# Designing a minibinder for beta-hydroxyacyl-ACP dehydratase

The target is beta-hydroxyacyl-ACP dehydratase from Hyphomicrobiales.

Target sequence: MRLEYFQMLDGIERLDTAGSICAIASVPAASSVFEGHFPGHPIVPGVLLLETMAQASGYMLLALDGFRRMPFFAKATEVNFRSFVRPGDRLSIEAERVHDGSGYVVTRGTIRRGGARVCDAQMMFRLVAFPSPELERHVRSEGVRLSFLSPAEASDG

Starting binder: SSPMEEFINKTVSALFFVKQLASMLNSGEKEEVVRNILLNHYSKKEDAEELEIYIEILKRTFPNTELSRKVTKIIEELVKELKS

Co-folded model of the target and the binder:
């Protein structure tokens, strides 16, 4: 996680075109995020764990759609926080597509630490046209950085 | 839905959208381009209230960096424009 850049994911380990992704993240040892949450007991806020699963879902949905449309987060349901996540934790983030509707998609996300589930949620995204060609090019280049989109696919915008 | 669910959903919606704009600025994209993307997505006067919530979330959730200040500044300028 690079919280100063709003980047929750460190990389993509696996992307299955049938509709699943496995990503990784390491929680930083220090951040101003932990100063207020909580003094003497640093814990990753639950909304940042949801954002982490949402970013993994977003990259999966972009890849499955051939970067034709951009996913926008609509809501989360069935949100479960099972154990605390702390500085230095190494996380695996799994997401799967569970429903493909007309202009929307539902995913299920899970974060694990050492094989144990620390949180999970169902999330809904709207798929819409990219608001600009600049954003589309940027999103494709981010796919290359995370090592799941080739340079040729990144330029196909 | 409960007030907690509404807060969570608004927060993640804000973080998910703003992350893309911040990432563009960090890659060297012009502030004008990022502002125009915001204008295409947030163009109504009532959108100003949603954008003010985004500013609050940014300040509470992420480190106060040059990047977060750039994103916040762009959103603040749009709020002023929408209210004028």
């Amino acid at each position: 996680m690079r919280l100063e850049y709003f980047q929750m994911l460190d990389g993509i380990e696996r992307l299955d075109t049938a509709g699943s992704i496995c990503a990784i993240a390491s929680v930083p040892a220090a951040s101003s995020v932990f100063e207020g949450h909580f003094p003497g007991h640093p814990i990753v806020p639950g909304v940042l764990l949801l954002e982490t699963m949402a970013q993994a879902s977003g990259y999966m949905l972009l890849a499955l759609d051939g970067f034709r449309r951009m996913p926008f987060f609509a809501k989360a349901t069935e949100v479960n926080f099972r154990s605390f996540v702390r500085p230095g934790d190494r996380l695996s983030i799994e997401a799967e597509r569970v429903h493909d509707g007309s202009g929307y998609v539902v995913t299920r996300g899970t974060i694990r630490r050492g094989g144990a589930r620390v949180c999970d949620a169902q999330m809904m995204f709207r798929l819409v046209a990219f608001p600009s060609p600049e954003l589309e090019r940027h999103v494709r280049s981010e796919g290359v950085r995370l090592s799941f989109l080739s340079p040729a696919e990144a330029s196909d915008g | 839905s409960s007030p907690m669910e509404e807060f969570i959903n608004k927060t993640v919606s804000a973080l998910f959208f703003v992350k893309q704009l911040a990432s563009m600025l960090n890659s060297g994209e012009k502030e004008e381009v990022v502002r125009n993307i915001l204008l295409n997505h947030y163009s109504k006067k009532e959108d100003a209230e949603e954008l003010e919530i985004y500013i609050e979330i940014l300040k509470r959730t992420f480190p106060n960096t040059e990047l977060s200040r750039k994103v916040t500044k762009i959103i603040e300028e749009l709020v002023k424009e929408l209210k004028s």

All structures and binding changes described here are computer predictions, not laboratory measurements.

## The binder's first two helices

The first design puts phenylalanine in place of Gln20, in binder helix 1, and predicted affinity is higher. Glutamine rests against the target's Met70, while the ring also reaches Val139. An aromatic side chain probably suits these nonpolar neighbors better than an amide does. The edit is carried forward.

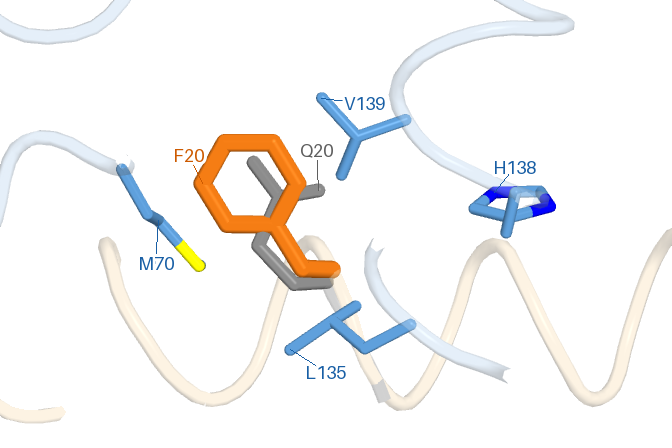
Phenylalanine (orange) in place of Gln20 (gray), with the target's Met70, Leu135, His138 and Val139 in blue. The close-ups each come from a single predicted structure, whose polar contacts are dashed; the text follows the consensus of the predictions, so the two can differ.

Alanine in place of Val33, in helix 2, is predicted to be harmless. Either residue touches the target's Glu134, so valine's extra bulk seems unnecessary. With no gain, the best design so far stands.

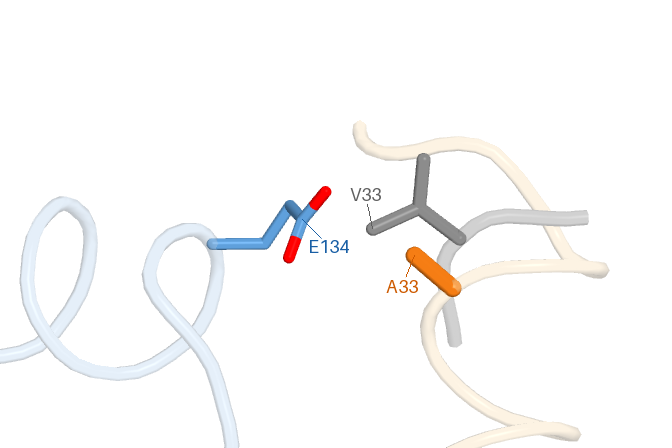
Alanine in place of Val33, with the target's Glu134.

In helix 1, alanine in place of Val12 is disfavored by the calculation, and valine stays. Both contact the target's Leu50 and Phe73, but a lone methyl group presumably fills that hydrophobic space less well.

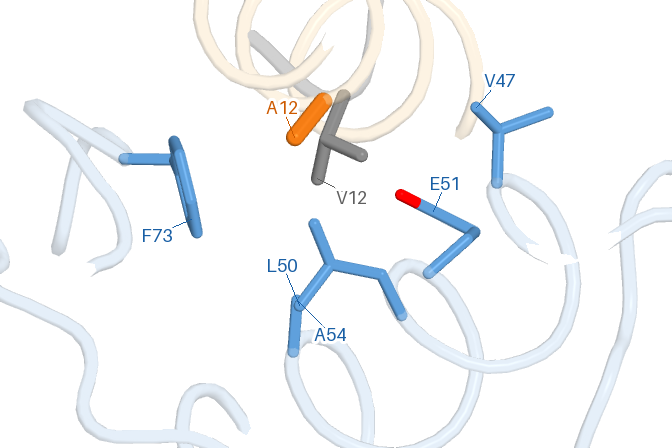
Alanine in place of Val12, with the target's Leu50 and Phe73.

## The middle of helix 1

The next design has glycine in place of Ser13 and isoleucine in place of Phe16 in helix 1, methionine in place of Ile37 in helix 2, and alanine in place of Pro63 in the loop after helix 3. The predicted effect is strongly negative, and the set is dropped. No reliable bound arrangement emerges, so new contacts cannot be read. Removing the ring that lies against the target's Ala54, Phe73 and Phe125 may matter, as may glycine's tendency to loosen helices.

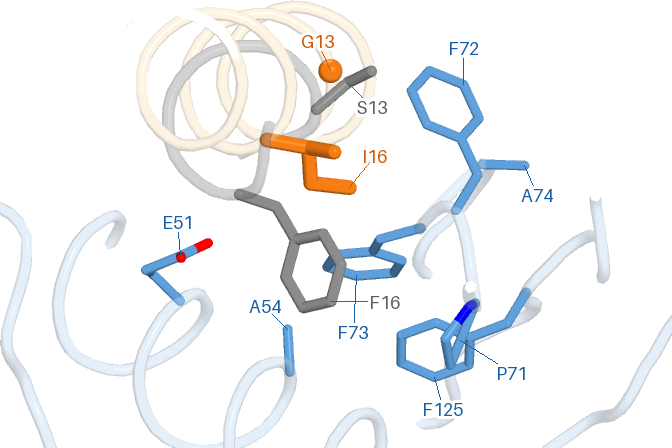
Isoleucine in place of Phe16 and glycine in place of Ser13, with the target's Ala54, Phe73 and Phe125.

Another design changes only helix 1: tyrosine in place of Phe7, isoleucine in place of Phe16, glutamine in place of Lys19 and valine in place of Ala22. It is predicted to be very damaging and is discarded. Isoleucine keeps the target's Ala54 and Phe73 but loses the rest of the ring's pocket, and glutamine lacks lysine's hydrogen bond to the target's Tyr59. Isoleucine, shared with the previous design, is a suspect, though neither design isolates it.

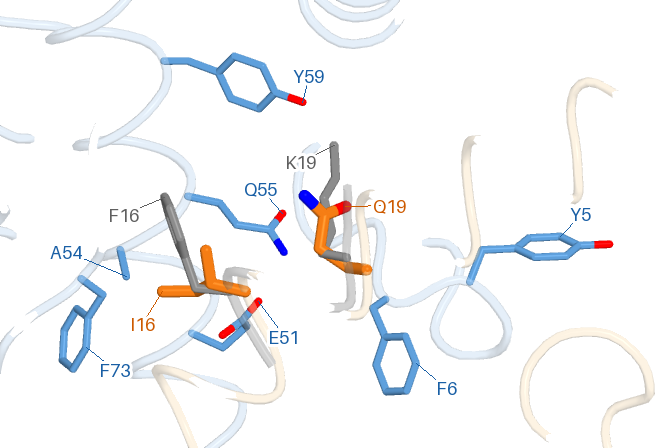
Isoleucine in place of Phe16 and glutamine in place of Lys19, with the target's Ala54, Tyr59 and Phe73.

Alanine in place of Ser13 is predicted to be helpful. Serine only grazes the target's Phe73, whereas alanine sits against it. A methyl group likely suits the aromatic surface better than a hydroxyl, and alanine also favors helices. This becomes the best design so far.

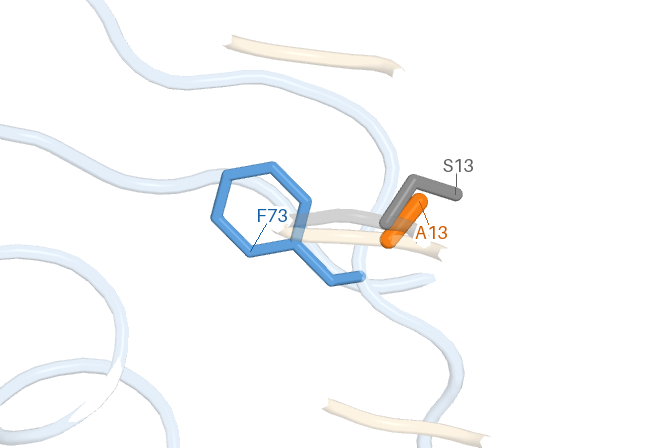
Alanine in place of Ser13, with the target's Phe73.

Next come asparagine in place of Lys19, phenylalanine in place of Tyr54 in helix 3, and, in helix 4, valine in place of Ile75 and lysine in place of Glu76. The calculation favors the set, and all four are kept. Only position 19 has steady contact with the target, where it trades a hydrogen bond to Tyr59 for one to Glu51. The binder's Phe16 also gains packing and a backbone hydrogen bond with the target's Gln55. The other edits could act through the binder's fold, so none can take sole credit.

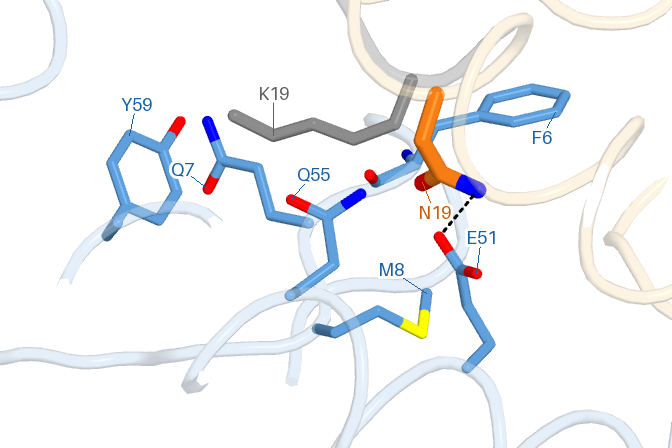
Asparagine in place of Lys19, with the target's Glu51, Gln55 and Tyr59.

## The end of helix 1, helix 2 and the loop

With leucine in place of Ser23, late in helix 1, predicted affinity is lower, so serine remains. Leucine touches the target's His138, Val139 and Glu142 but cannot make serine's hydrogen bond to His138. The binder's Phe16 also loses the target's Gln55 and Gly58, suggesting that the added bulk shifts the helix.

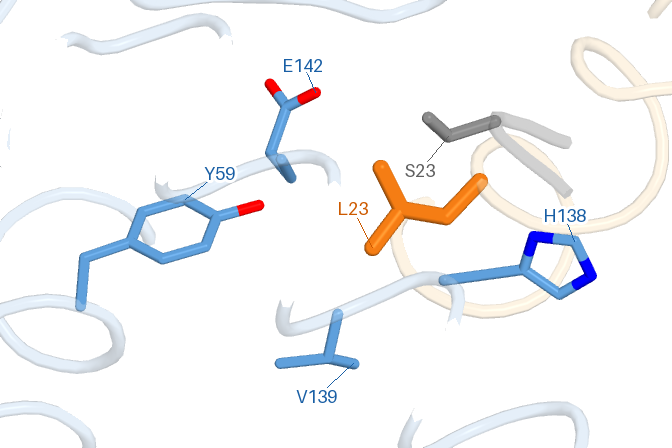
Leucine in place of Ser23, with the target's His138, Val139 and Glu142.

Aspartate in place of Asn64, in the loop, is predicted to be tolerated but is not adopted. Both residues merely brush the target's Ser32, which probably explains why the charge matters little.

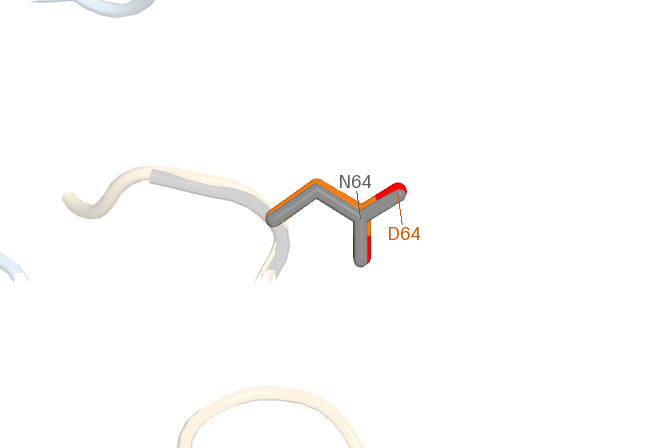
Aspartate in place of Asn64, with no target residue close enough to be drawn.

The following design combines tryptophan in place of Phe20, leucine in place of Ala22 and histidine in place of Ser27 in helix 1 with leucine in place of Val71 in helix 4. It is strongly disfavored by the calculation and set aside. Tryptophan reaches further, to the target's Leu62, Leu135 and Glu142, but gives up Gln55, while position 71 loses the target's Phe6. Together the larger side chains may keep the binder from seating properly.

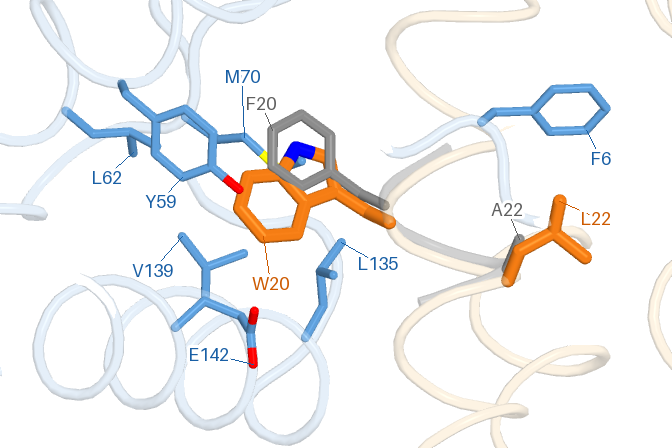
Tryptophan in place of Phe20 and leucine in place of Ala22, with the target's Phe6, Leu62, Leu135 and Glu142.

For histidine in place of Val33, the predicted effect is negative, and valine is retained. Histidine still meets the target's Glu134, so the local contacts do not explain the result. Since alanine is tolerated, the ring may simply be too bulky.

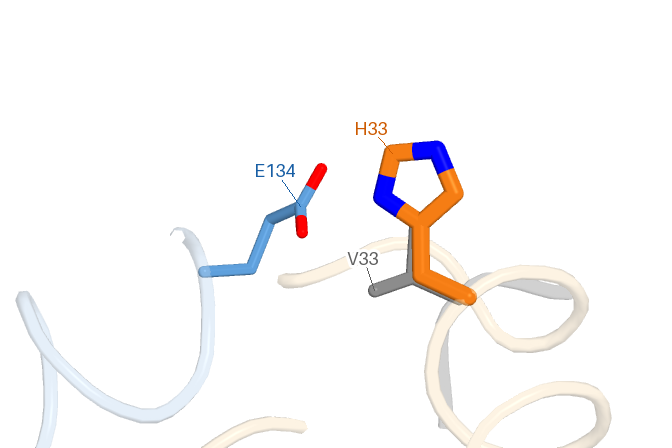
Histidine in place of Val33, with the target's Glu134.

Alanine in place of Asn19, tyrosine in place of Phe20, phenylalanine in place of Leu21 and tyrosine in place of Val33 together give much lower predicted affinity. New hydrogen bonds link Tyr20 to the backbone of the target's Pro71 and Tyr33 to its Glu134, but position 19 loses its bond to Glu51 and position 20 leaves Gln55 and Tyr59. The new bonds apparently do not offset the disturbance, and no edit is kept.

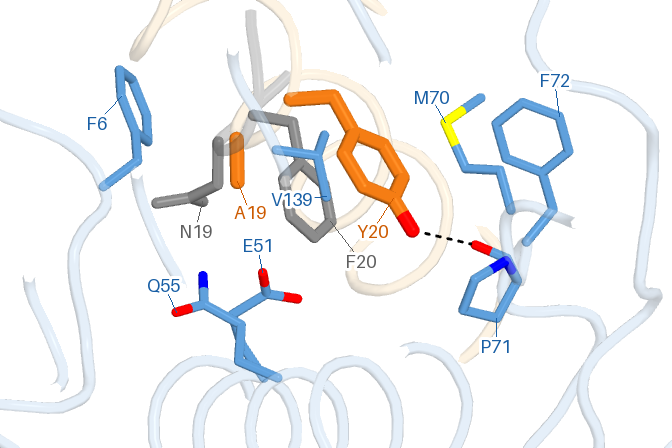
Tyrosine in place of Phe20 and alanine in place of Asn19, with the target's Glu51, Gln55 and Pro71.

A further design has leucine in place of Val12, valine in place of Ala22, isoleucine in place of Leu58 in helix 3 and glutamine in place of Pro63. This set is predicted to be very harmful and is dropped. The first three positions keep or firm up their contacts, while glutamine loses proline's hold on the target's Leu3, Glu4 and Val33. The loop is thus a plausible cause, although crowding elsewhere could contribute.

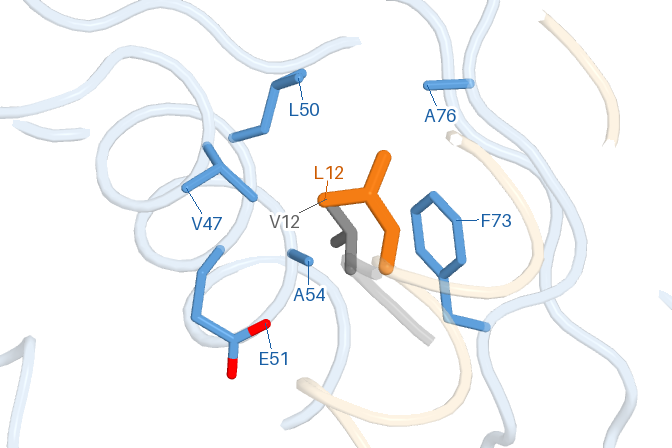
Leucine in place of Val12, with the target's Leu50 and Phe73.

## Helix 1 against the target's helix and strands

Methionine in place of Phe16 is predicted to be damaging. It still reaches the target's Ala54 and Phe125 but loses Gln55, Gly58, Pro71, Phe72 and Phe73. Like isoleucine, it is hydrophobic yet covers less of the pocket, which suggests that the broad, flat ring matters. Phenylalanine stays.

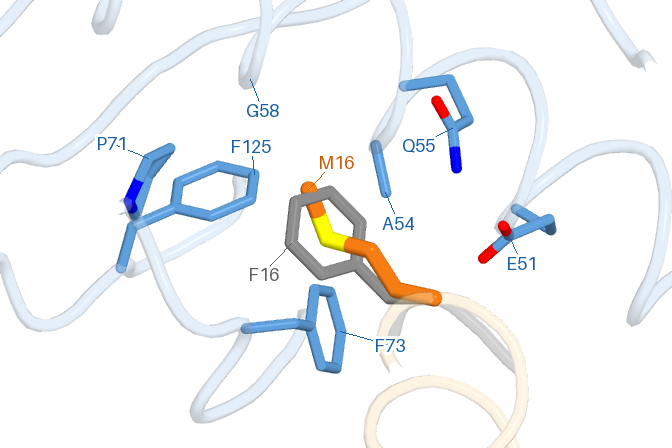
Methionine in place of Phe16, with the target's Ala54, Gln55, Phe73 and Phe125.

Aspartate in place of Asn19 leaves predicted affinity about the same, so asparagine is retained. This is surprising, because a hydrogen bond to the target's Glu51 gives way to neighboring negative charges. The contacts do not explain the tolerance, but it cautions against crediting that bond for the earlier gain.

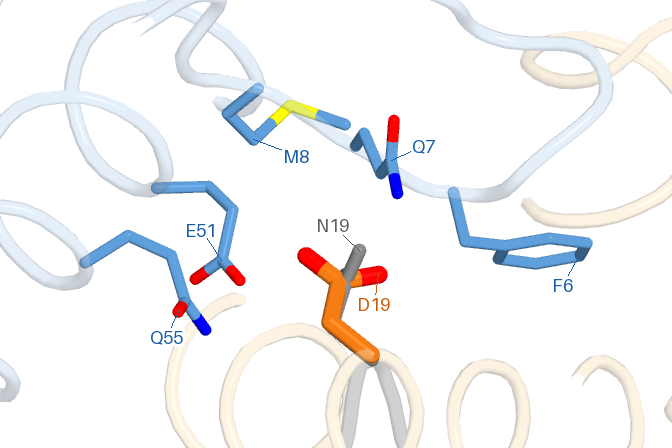
Aspartate in place of Asn19, with the target's Phe6 and Glu51.

Lysine in place of Asn9, early in helix 1, has a large negative predicted effect and is not kept. A hydrogen bond to the backbone of the target's Ala76 persists, but packing against its Lys75 disappears. A long, positive side chain may fit poorly beside another lysine, where the compact, neutral amide sits comfortably.

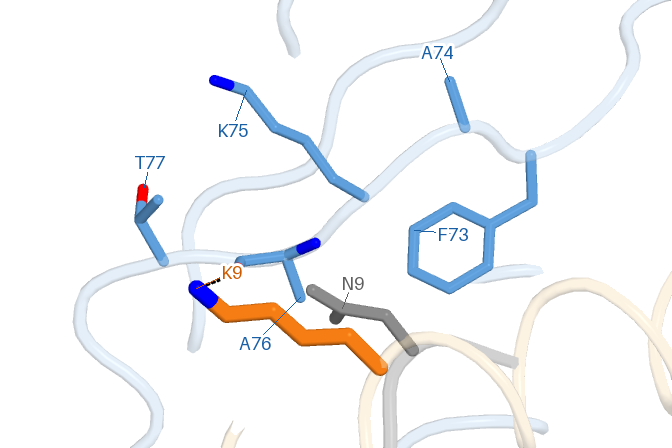
Lysine in place of Asn9, with the target's Lys75 and Ala76.

## The loop and helix 4

The calculation strongly disfavors valine in place of Pro63, so proline stays. Valine makes a backbone hydrogen bond to the target's Ser32 but abandons Leu3, Glu4 and Val33. Proline's rigid ring probably shapes the loop for those contacts, consistent with the poor predictions for the combinations containing alanine or glutamine here.

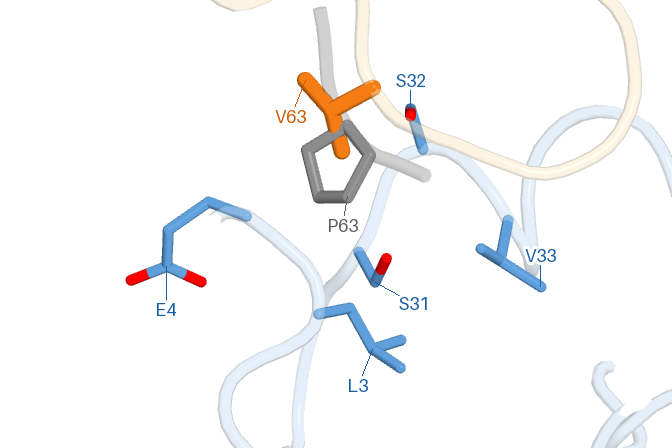
Valine in place of Pro63, with the target's Leu3, Glu4, Ser32 and Val33.

Alanine in place of Val71 gives much lower predicted affinity and is also discarded. Valine touches the target's Phe6, and alanine has no steady contact. Leucine loses the same contact in its combination, so the position seems to need a particular size and shape, perhaps also to support the binder's fold.

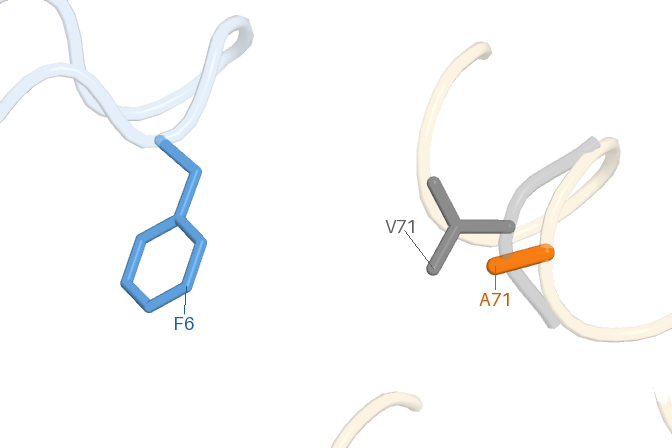
Alanine in place of Val71, with the target's Phe6.

## The whole interface

The best design overall carries Ala13, Asn19, Phe20, Phe54, Val75 and Lys76. Its predicted affinity is much higher than that of the starting binder, and its interface is modelled with confidence.

Final binder: SSPMEEFINKTVAALFFVNFLASMLNSGEKEEVVRNILLNHYSKKEDAEELEIFIEILKRTFPNTELSRKVTKIVKELVKELKS

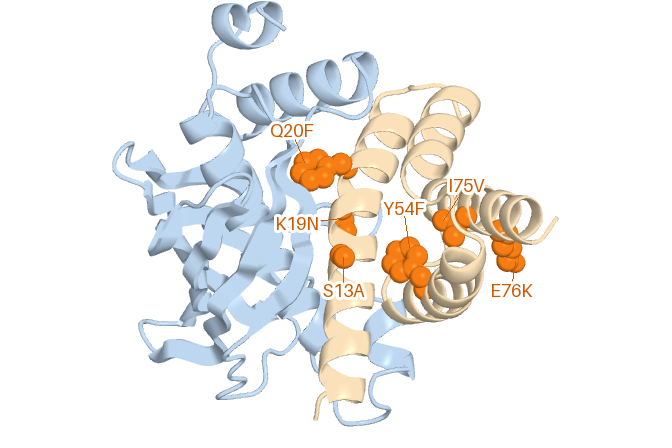
The final complex, with the target in pale blue, the binder in pale orange and side chains that differ from the start as orange spheres.

The predictions favor a nonpolar face on binder helix 1: valine at 12 and alanine at 13 against the target's Phe73, phenylalanine at 16 between the target's helix and strands, and phenylalanine at 20 against its Met70 and Val139. Small polar residues flank this face, with Asn9 bonding to the backbone of the target's Ala76 and Ser23 to its His138. Beyond helix 1, the binder's Pro63 and Val71 hold the target's N-terminal loop.

There is some freedom at binder positions 19 (asparagine or aspartate), 33 (valine or alanine) and 64 (asparagine or aspartate). The predictions argue against shrinking Val12 or Val71, giving up the ring of Phe16 or Pro63, and placing lysine at 9, leucine at 23 or histidine at 33. They favor side chains that fit the existing surface over ones that merely touch more of it.